The target is the DUF7336 domain-containing protein from Prevotellaceae; the sequence shown may be one domain of it.

Target sequence: MKKQKVFVLVQHGNDNQDYSSVDVAGVFHAKTAAKERIEEKKAEILGFYKEEYPDCYEVTEDEEEASWCCSCKSSPMFDELVLTEKEVE

Starting design, an 85-residue minibinder: SEEEEKQKETIKILNALEETEETLKKAAKKYIEKKTEAKKKKVQRYFKVLLWLLEKLAEVAEPSLVLDTSKKYFFLIISIKFILN

Computed backbone of the complex, before any changes:
């Protein structure tokens, strides 16, 4: 039986209301659809940080880990996007 | 009741501490294997979250639990400080 593969976009965050949260932001059969969703989420997250934390936010990207993170230098606030590939039986 | 809400908050913080510990250890291992700025910032980020969660725990939990929990993470804290320096 041929195993199928999907791309899972996970958003992991920390804030003062929820201490640690993990949300699945999308599951995709095509990597191009995942990349489009990633760009939408990046813009959404960055927009939030530019509005709420204009003086302390920074963006960190790790290509090897397929991760992108927006965080605040002066607080424990962050939102990280990670794209992973999973096999579906 | 206020007591019940503090207990719920305590459990939420303790769960977040365990999740943060696991992620921090993994991030630290990856930083040790390849010392890039991105990996260093990830370790720093989760280390900051760990310390912040301990502060939050101290705000709501009984002093004995705070002490026991702080002891649990002591060696991890020292190890991360060493790795980042």
């Amino acid at each position: 039986m041929k195993k199928q593969k999907v791309f899972v976009l996970v958003q992991h965050g920390n804030d003062n209301q929820d201490y640690s949260s993990v949300d699945v932001a999308g599951v995709f059969h095509a990597k191009t659809a995942a990349k489009e969703r990633i760009e939408e989420k990046k813009a959404e997250i960055l927009g939030f940080y530019k509005e709420e934390y204009p003086d302390c936010y920074e963006v960190t990207e790790d290509e090897e880990e397929a991760s992108w993170c927006c965080s605040c230098k002066s607080s424990p606030m962050f939102d990280e996007l990670v794209l992973t590939e999973k096999e579906v039986e | 009741s206020e007591e019940e809400e503090k207990q719920k908050e305590t459990i939420k913080i303790l769960n977040a501490l365990e999740e943060t510990e696991e992620t921090l250890k993994k991030a630290a291992k990856k930083y040790i294997e390849k010392k890039t700025e991105a990996k260093k910032k990830k370790v720093q980020r989760y280390f900051k979250v760990l310390l912040w969660l301990l502060e939050k725990l101290a705000e709501v939990a009984e002093p004995s639990l705070v002490l026991d929990t702080s002891k649990k993470y002591f060696f991890l804290i020292i190890s991360i400080k060493f790795i980042l320096n």

Nothing here is measured: the structures are predicted, and each verdict on binding is computed from how the interface scores in those predictions.

### Trial 1: A16N + K48F

The starting design is the first working design. Ala16, on the binder's helix 1, makes only light contact with the target's Tyr19 and Ser20. Lys48, on helix 2, hydrogen-bonds to the backbone of the target's Cys72, Lys73 and Ser75 and lies against Ser75 and Pro76. The mutant swaps both.

It ranks better than the working design, and both swaps carry forward. Asn16 now packs against Tyr19 and hydrogen-bonds to the backbone of Ser20. Phe48 gives up its predecessor's hydrogen bonds and rests on Ser74, Ser75 and Pro76. Asn16's added polar contact may help, but the pair was tested together, so neither swap can claim the gain.

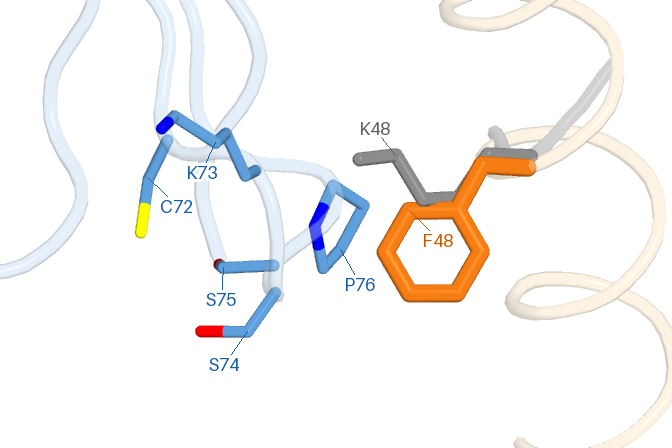
Close-up of K48F, with the old side chain in gray, the new one in orange and the target's Cys72, Lys73, Ser74, Ser75 and Pro76 in blue. These views use one predicted model apiece and draw its polar contacts as dashes; the text counts only contacts that most of the models share.

### Trial 2: R45M + Y46E

Both residues sit on helix 2. Arg45 packs on the target's Cys69 and Phe78, while Tyr46 hydrogen-bonds to His12 and packs on His12 and Phe78.

This mutant is predicted to bind worse, so the working design stays as it was. Met45 keeps its predecessor's neighbors and adds Ser71, but Glu46 has only faint contact with His12 and Phe78. The likelier weak point is position 46, where a small charged side chain replaces an aromatic ring beside Phe78, though the pair does not prove it.

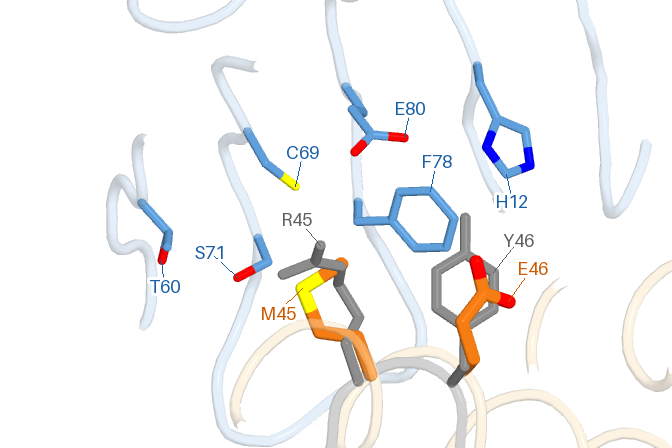
Close-up of R45M + Y46E with the target's His12, Thr60, Cys69, Ser71, Phe78 and Glu80.

### Trial 3: K34E + K42L

Two lysines change here. Lys34, on helix 1, forms a salt bridge with the target's Glu64; Lys42, on helix 2, forms one with Glu80.

The mutant ranks far worse and is dropped. The model places neither new side chain with confidence. Both swaps remove a positive charge that faces an acid, and Glu34 would set a negative charge near another, which probably explains at least part of the fall.

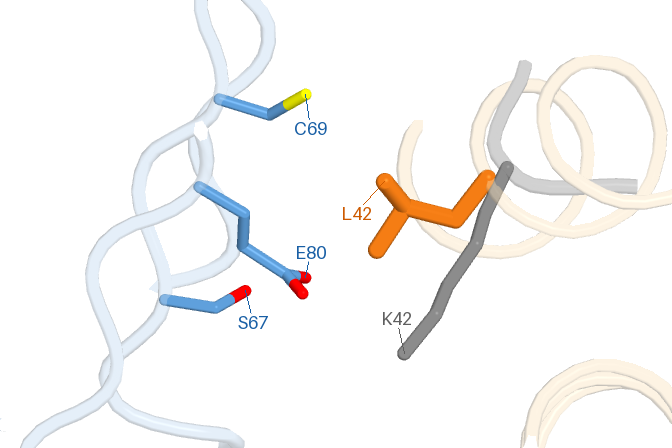
Close-up of K42L with the target's Ser67, Cys69 and Glu80.

### Trial 4: V49L

Val49, on helix 2, packs on the target's Asn14, Pro76 and Phe78. The swap makes this side chain slightly larger and keeps it nonpolar.

Against the working design, the mutant ranks worse, and Val49 remains. Leu49 still touches Asn14 and Phe78 but loses Pro76. Elsewhere, Lys12 gains a hydrogen bond to the backbone of Asp18 and Lys56 a contact with Tyr19, while the binder's Asn16 loses its packing on Tyr19 and Lys41 its packing on Thr60. The extra bulk may fit less well here.

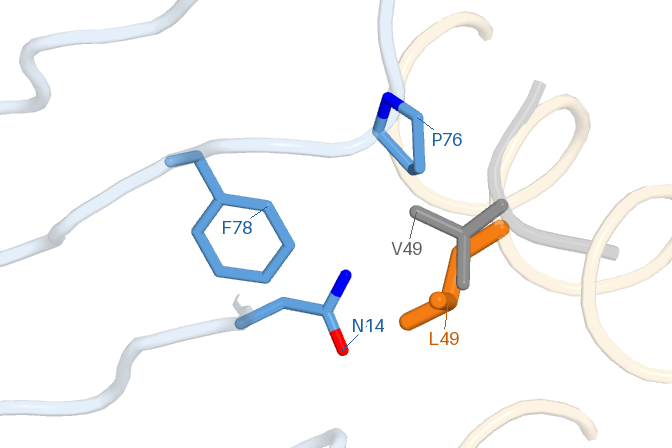
Close-up of V49L with the target's Asn14, Pro76 and Phe78.

### Trial 5: E9R + V49A

Glu9, on helix 1, hydrogen-bonds to the target's Tyr19 and packs on it. Val49 has the three neighbors listed in the previous trial. One swap reverses a charge; the other trims a side chain.

The result ranks far worse, and the working design is unchanged. Arg9 turns to a salt bridge with Asp18 and leaves Tyr19, where Lys12 and Ile13 also lose their packing. Ala49 has only slight contact with Asn14 and Pro76. Alanine is probably too small to fill valine's place, but the two swaps cannot be separated.

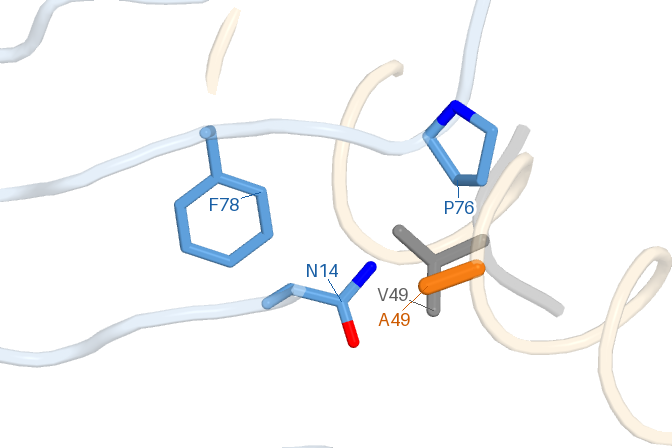
Close-up of V49A with the target's Asn14, Pro76 and Phe78.

### Trial 6: E9Q

Glu9 is now swapped alone. It both hydrogen-bonds to and packs on the target's Tyr19; glutamine is similar in size but carries no charge.

The mutant is predicted to bind worse, and Glu9 stays. Gln9 keeps the hydrogen bond to Tyr19 but not the packing. Since size barely changes, the missing negative charge may matter.

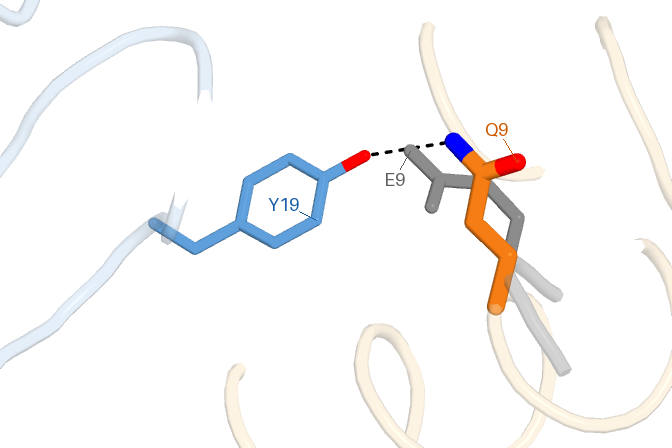
Close-up of E9Q with the target's Tyr19.

### Trial 7: K12R

Lys12, on helix 1, packs on the target's Asp18 and Tyr19. Arginine keeps the positive charge and is somewhat larger.

The two designs rank about the same, so the swap is not carried forward. Arg12 keeps both neighbors and adds a hydrogen bond to the backbone of Asp18. That extra bond brings no predicted benefit, and the contacts do not say why.

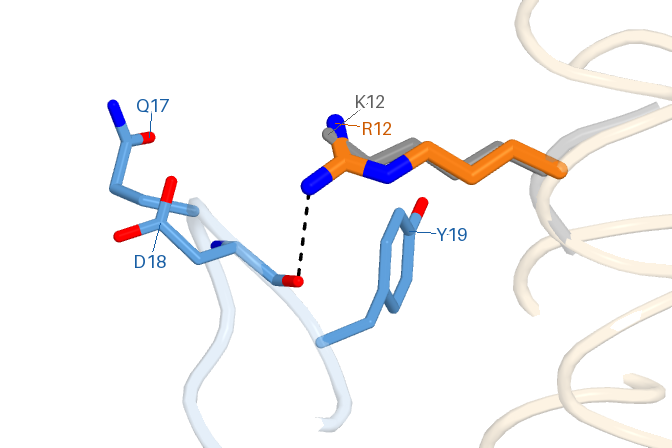
Close-up of K12R with the target's Gln17, Asp18 and Tyr19.

### Trial 8: E9I + K42G

Glu9, with its hydrogen bond to and packing on the target's Tyr19, becomes a nonpolar isoleucine. Lys42, which forms a salt bridge with Glu80, becomes glycine, which has no side chain to speak of.

The mutant ranks far worse, leaving the working design in place. Ile9 only grazes Tyr19, and Gly42 has no lasting contact with the target. Two polar interactions disappear together, a plausible cause of the drop, though their shares are unknown.

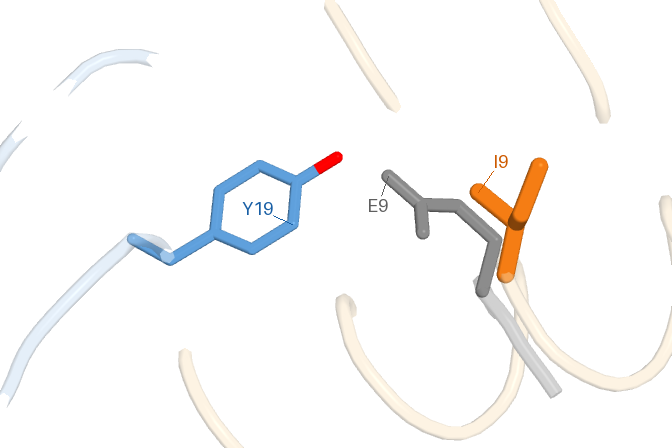
Close-up of E9I with the target's Tyr19.

### Trial 9: N16S + Y46W

The binder's Asn16 packs on the target's Tyr19 and hydrogen-bonds to the backbone of Ser20. Tyr46 hydrogen-bonds to His12 and packs on His12 and Phe78. The swaps bring a smaller polar residue and a larger aromatic one.

Predicted binding is far worse, and neither swap is kept. Ser16 still packs on Tyr19 but loses the bond to Ser20; Trp46 still packs on His12 and Phe78 but loses the bond to His12. Each position thus keeps its packing and gives up a polar contact, which may be the cost.

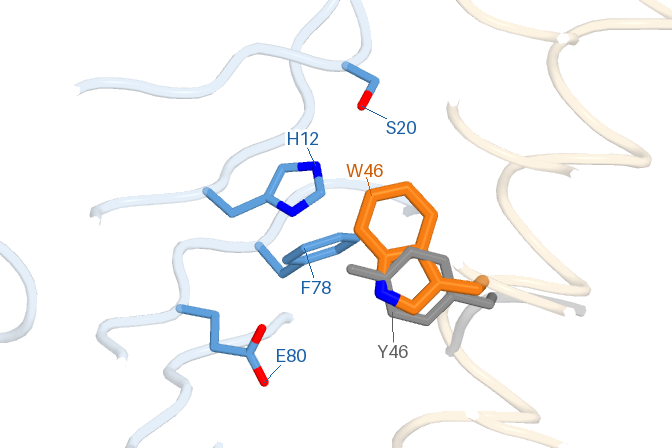
Close-up of Y46W with the target's His12, Ser20, Phe78 and Glu80.

### Trial 10: E9D + K34Q

Glu9 contacts the target's Tyr19 through a hydrogen bond and packing, and Lys34 forms a salt bridge with Glu64. Aspartate keeps the negative charge on a shorter side chain; glutamine drops the positive one.

This mutant ranks worse, and the working design holds. Asp9 has no lasting contact with the target, Gln34 touches Glu64 only lightly, and Lys41 no longer packs on Thr60. Aspartate is probably too short to stand in for glutamate, though the loss of charge at position 34 may also contribute.

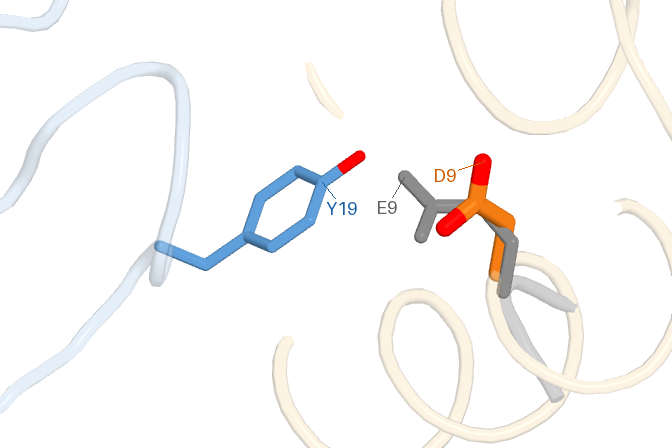
Close-up of E9D with the target's Tyr19.

### Trial 11: N16V + R45N

The binder's Asn16 packs on the target's Tyr19 and bonds to the backbone of Ser20, while Arg45 packs on Cys69 and Phe78. The first swap removes polarity; the second shortens a long side chain.

The mutant is predicted to bind worse and is set aside. Val16 packs on Tyr19 and Ser20 without a hydrogen bond, and Asn45 makes only light contact with Cys69 and Ser71. Lys12 gains a salt bridge with Asp18, yet the ranking still falls. Asparagine may be too short to replace arginine's packing.

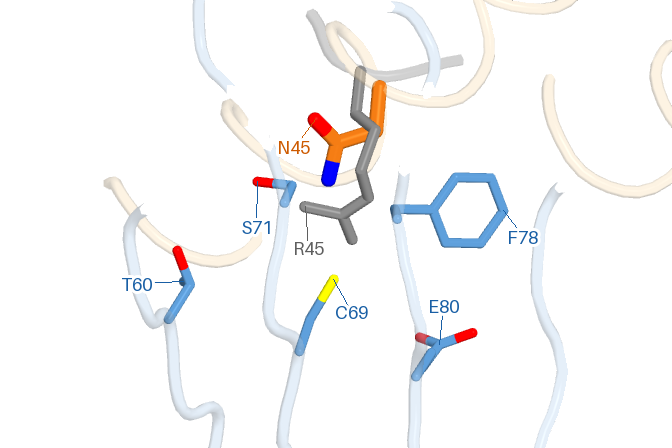
Close-up of R45N with the target's Thr60, Cys69, Ser71, Phe78 and Glu80.

### Trial 12: N16K

Asn16 is swapped alone, from the same contacts with the target's Tyr19 and Ser20 to a longer, positively charged side chain.

The mutant ranks worse, so Asn16 remains. Lys16 keeps the packing on Tyr19 and the bond to the backbone of Ser20, and even adds a hydrogen bond to Ser20 itself. The contacts therefore do not explain the result.

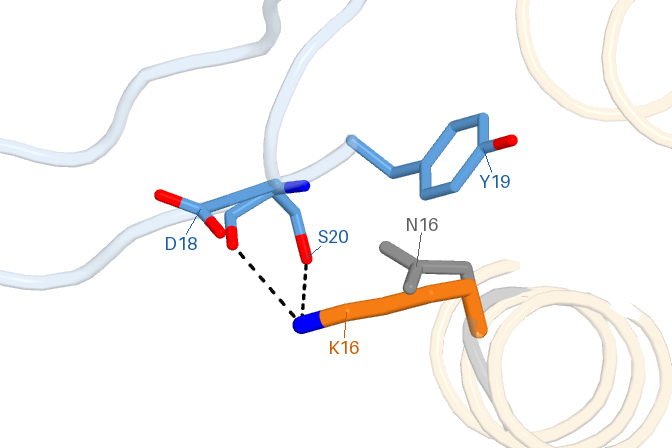
Close-up of N16K with the target's Asp18, Tyr19 and Ser20.

### Trial 13: K30L + Y46H

Lys30, on helix 1, packs on the target's Glu65 and forms a salt bridge with it. Tyr46, on helix 2, hydrogen-bonds to His12 and packs on His12 and Phe78.

The mutant ranks better, and both swaps join the working design. Leu30 barely reaches Glu65, while His46 keeps only the packing on Phe78. The listed contacts shrink at both positions, so they do not account for the gain, and the pair does not show which swap brings it.

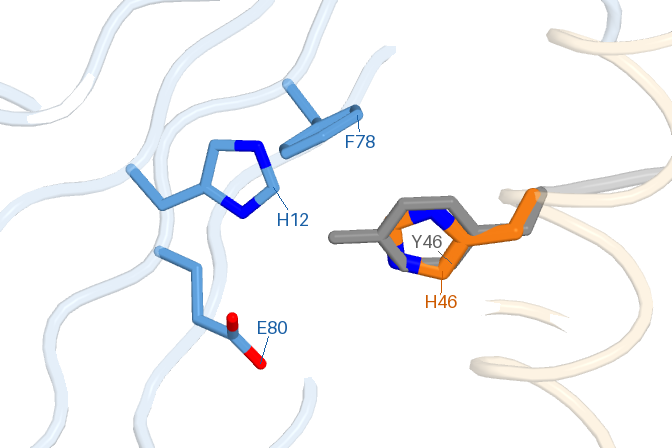
Close-up of Y46H with the target's His12, Phe78 and Glu80.

### Trial 14: K39S

Lys39, on helix 2, forms salt bridges with the target's Asp62 and Glu64. Serine is short and uncharged.

Relative to the working design, the mutant is predicted to bind worse, and Lys39 stays. Ser39 has no lasting contact with the target, and Lys34 loses its packing on Glu64. The loss of a positive charge beside two acids is the likely reason.

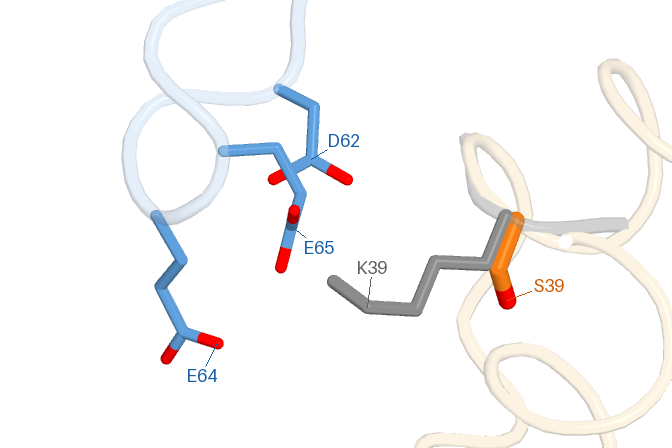
Close-up of K39S with the target's Asp62, Glu64 and Glu65.

### Trial 15: A38L + K39R

Ala38, on helix 2, packs on the target's Asp62; next to it, Lys39 forms salt bridges with Asp62 and Glu64. One swap adds nonpolar bulk, and the other keeps the positive charge.

The mutant ranks far worse and goes no further. Leu38 touches Thr60, Glu61 and Asp62 only lightly, and Arg39 pairs with Glu64 and Glu65 instead of Asp62. With the charge at position 39 retained, the bulkier Leu38 next to an acid is a reasonable suspect, but not a proven one.

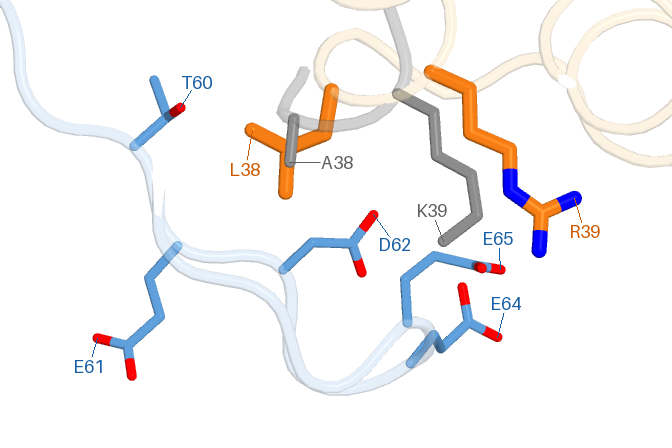
Close-up of K39R + A38L with the target's Thr60, Glu61, Asp62, Glu64 and Glu65.

### Trial 16: Q7E + W52F

Gln7, on helix 1, has no lasting contact with the target. Trp52, on helix 2, packs on the target's Asn16, Tyr19 and Pro76.

Predicted binding is far worse, and the working design stands. Glu7 also makes no lasting contact. Phe52 keeps Tyr19 and Pro76 but loses the target's Asn16. The smaller ring probably covers less of this surface, although Glu7 cannot be ruled out as a contributor.

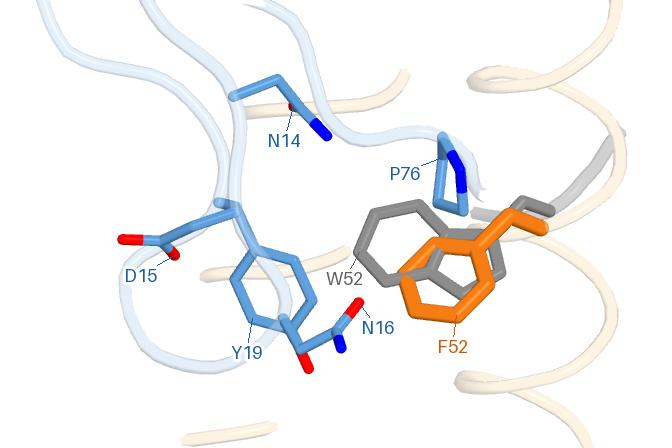
Close-up of W52F with the target's Asn14, Asp15, Asn16, Tyr19 and Pro76.

### Trial 17: E9I + H46L

Glu9 holds the target's Tyr19 by a hydrogen bond and packing. His46 packs on Phe78. Both become nonpolar, nonaromatic residues.

The mutant ranks worse, and neither swap is adopted. Ile9 barely meets Tyr19, while Leu46 still packs on Phe78. Glu19 loses its hydrogen bond to Ser20, and Lys12 gains one to the backbone of Asp18. The weakened hold on Tyr19 is the clearest loss, but the swaps are not separated.

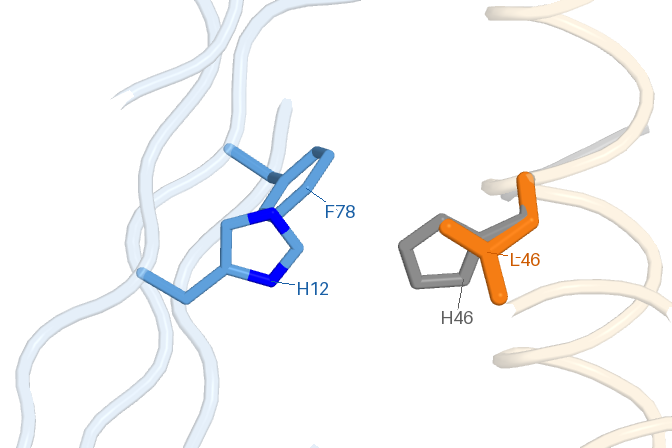
Close-up of H46L with the target's His12 and Phe78.

### Trial 18: F48R

Phe48, in place since the first trial, packs on the target's Ser74, Ser75 and Pro76. Arginine is long, polar and positively charged.

The mutant ranks better than the working design, and the swap is kept. Arg48 hydrogen-bonds to the backbone of Cys72, Lys73 and Ser75 and packs on Lys73. A polar side chain able to bond with this exposed backbone probably suits the spot better than a phenyl ring.

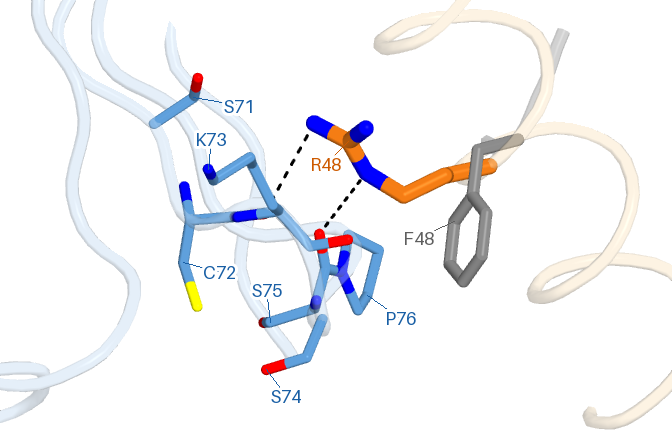
Close-up of F48R with the target's Ser71, Cys72, Lys73, Ser74, Ser75 and Pro76.

### The overall best

The trial 18 mutant is the overall best, and it ranks far better than the starting design. It carries A16N, K30L, Y46H and, at position 48, arginine in place of the original lysine.

Final design: SEEEEKQKETIKILNNLEETEETLKKAAKLYIEKKTEAKKKKVQRHFRVLLWLLEKLAEVAEPSLVLDTSKKYFFLIISIKFILN

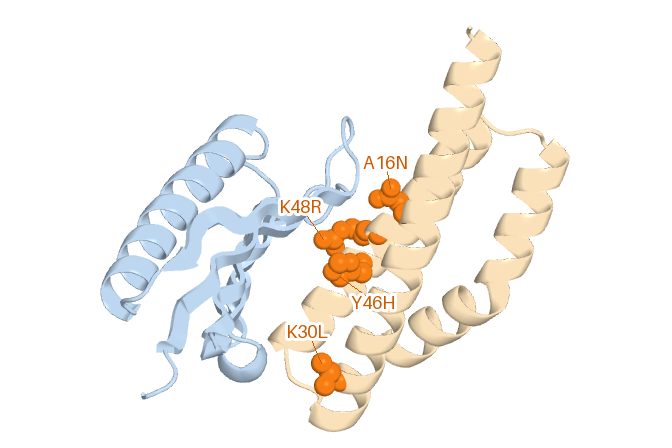
The whole final complex, with the target in pale blue, the binder in pale orange and the side chains that differ from the start as orange spheres.

### What this target wants from a binder

The predictions favor a binder that surrounds the target's Tyr19. Glu9 is the best residue tried at its position: glutamine alone ranks worse, and arginine, isoleucine and aspartate all appear in mutants that fall. Asn16 is favored over lysine, and probably over serine and valine, which were tested only in pairs. Position 12 accepts lysine or arginine equally. Trp52 seems to need its full size, though its one replacement came with another swap.

Along the target's acidic stretch, the predictions favor positive side chains. Lys39 has the clearest support, since serine alone ranks worse; Lys34 and Lys42 have only paired evidence. Lys30 is a caution against treating this as a rule, because its change to leucine is part of a better-ranking pair. A small residue at position 38 looks safer than leucine.

Near Phe78 and Pro76, Val49 is favored over leucine and probably over alanine, so both extra bulk and missing bulk are best avoided. Histidine is the favored choice so far at position 46, with its own contribution unisolated, and Arg45 is best left alone on similar paired evidence. At position 48, arginine ranks better than phenylalanine, which points to a long, polar side chain that can hydrogen-bond to the target's backbone; arginine and the original lysine were never compared directly.

More contacts do not always mean a better prediction: N16K adds a hydrogen bond and ranks worse, and K12R adds one and changes nothing.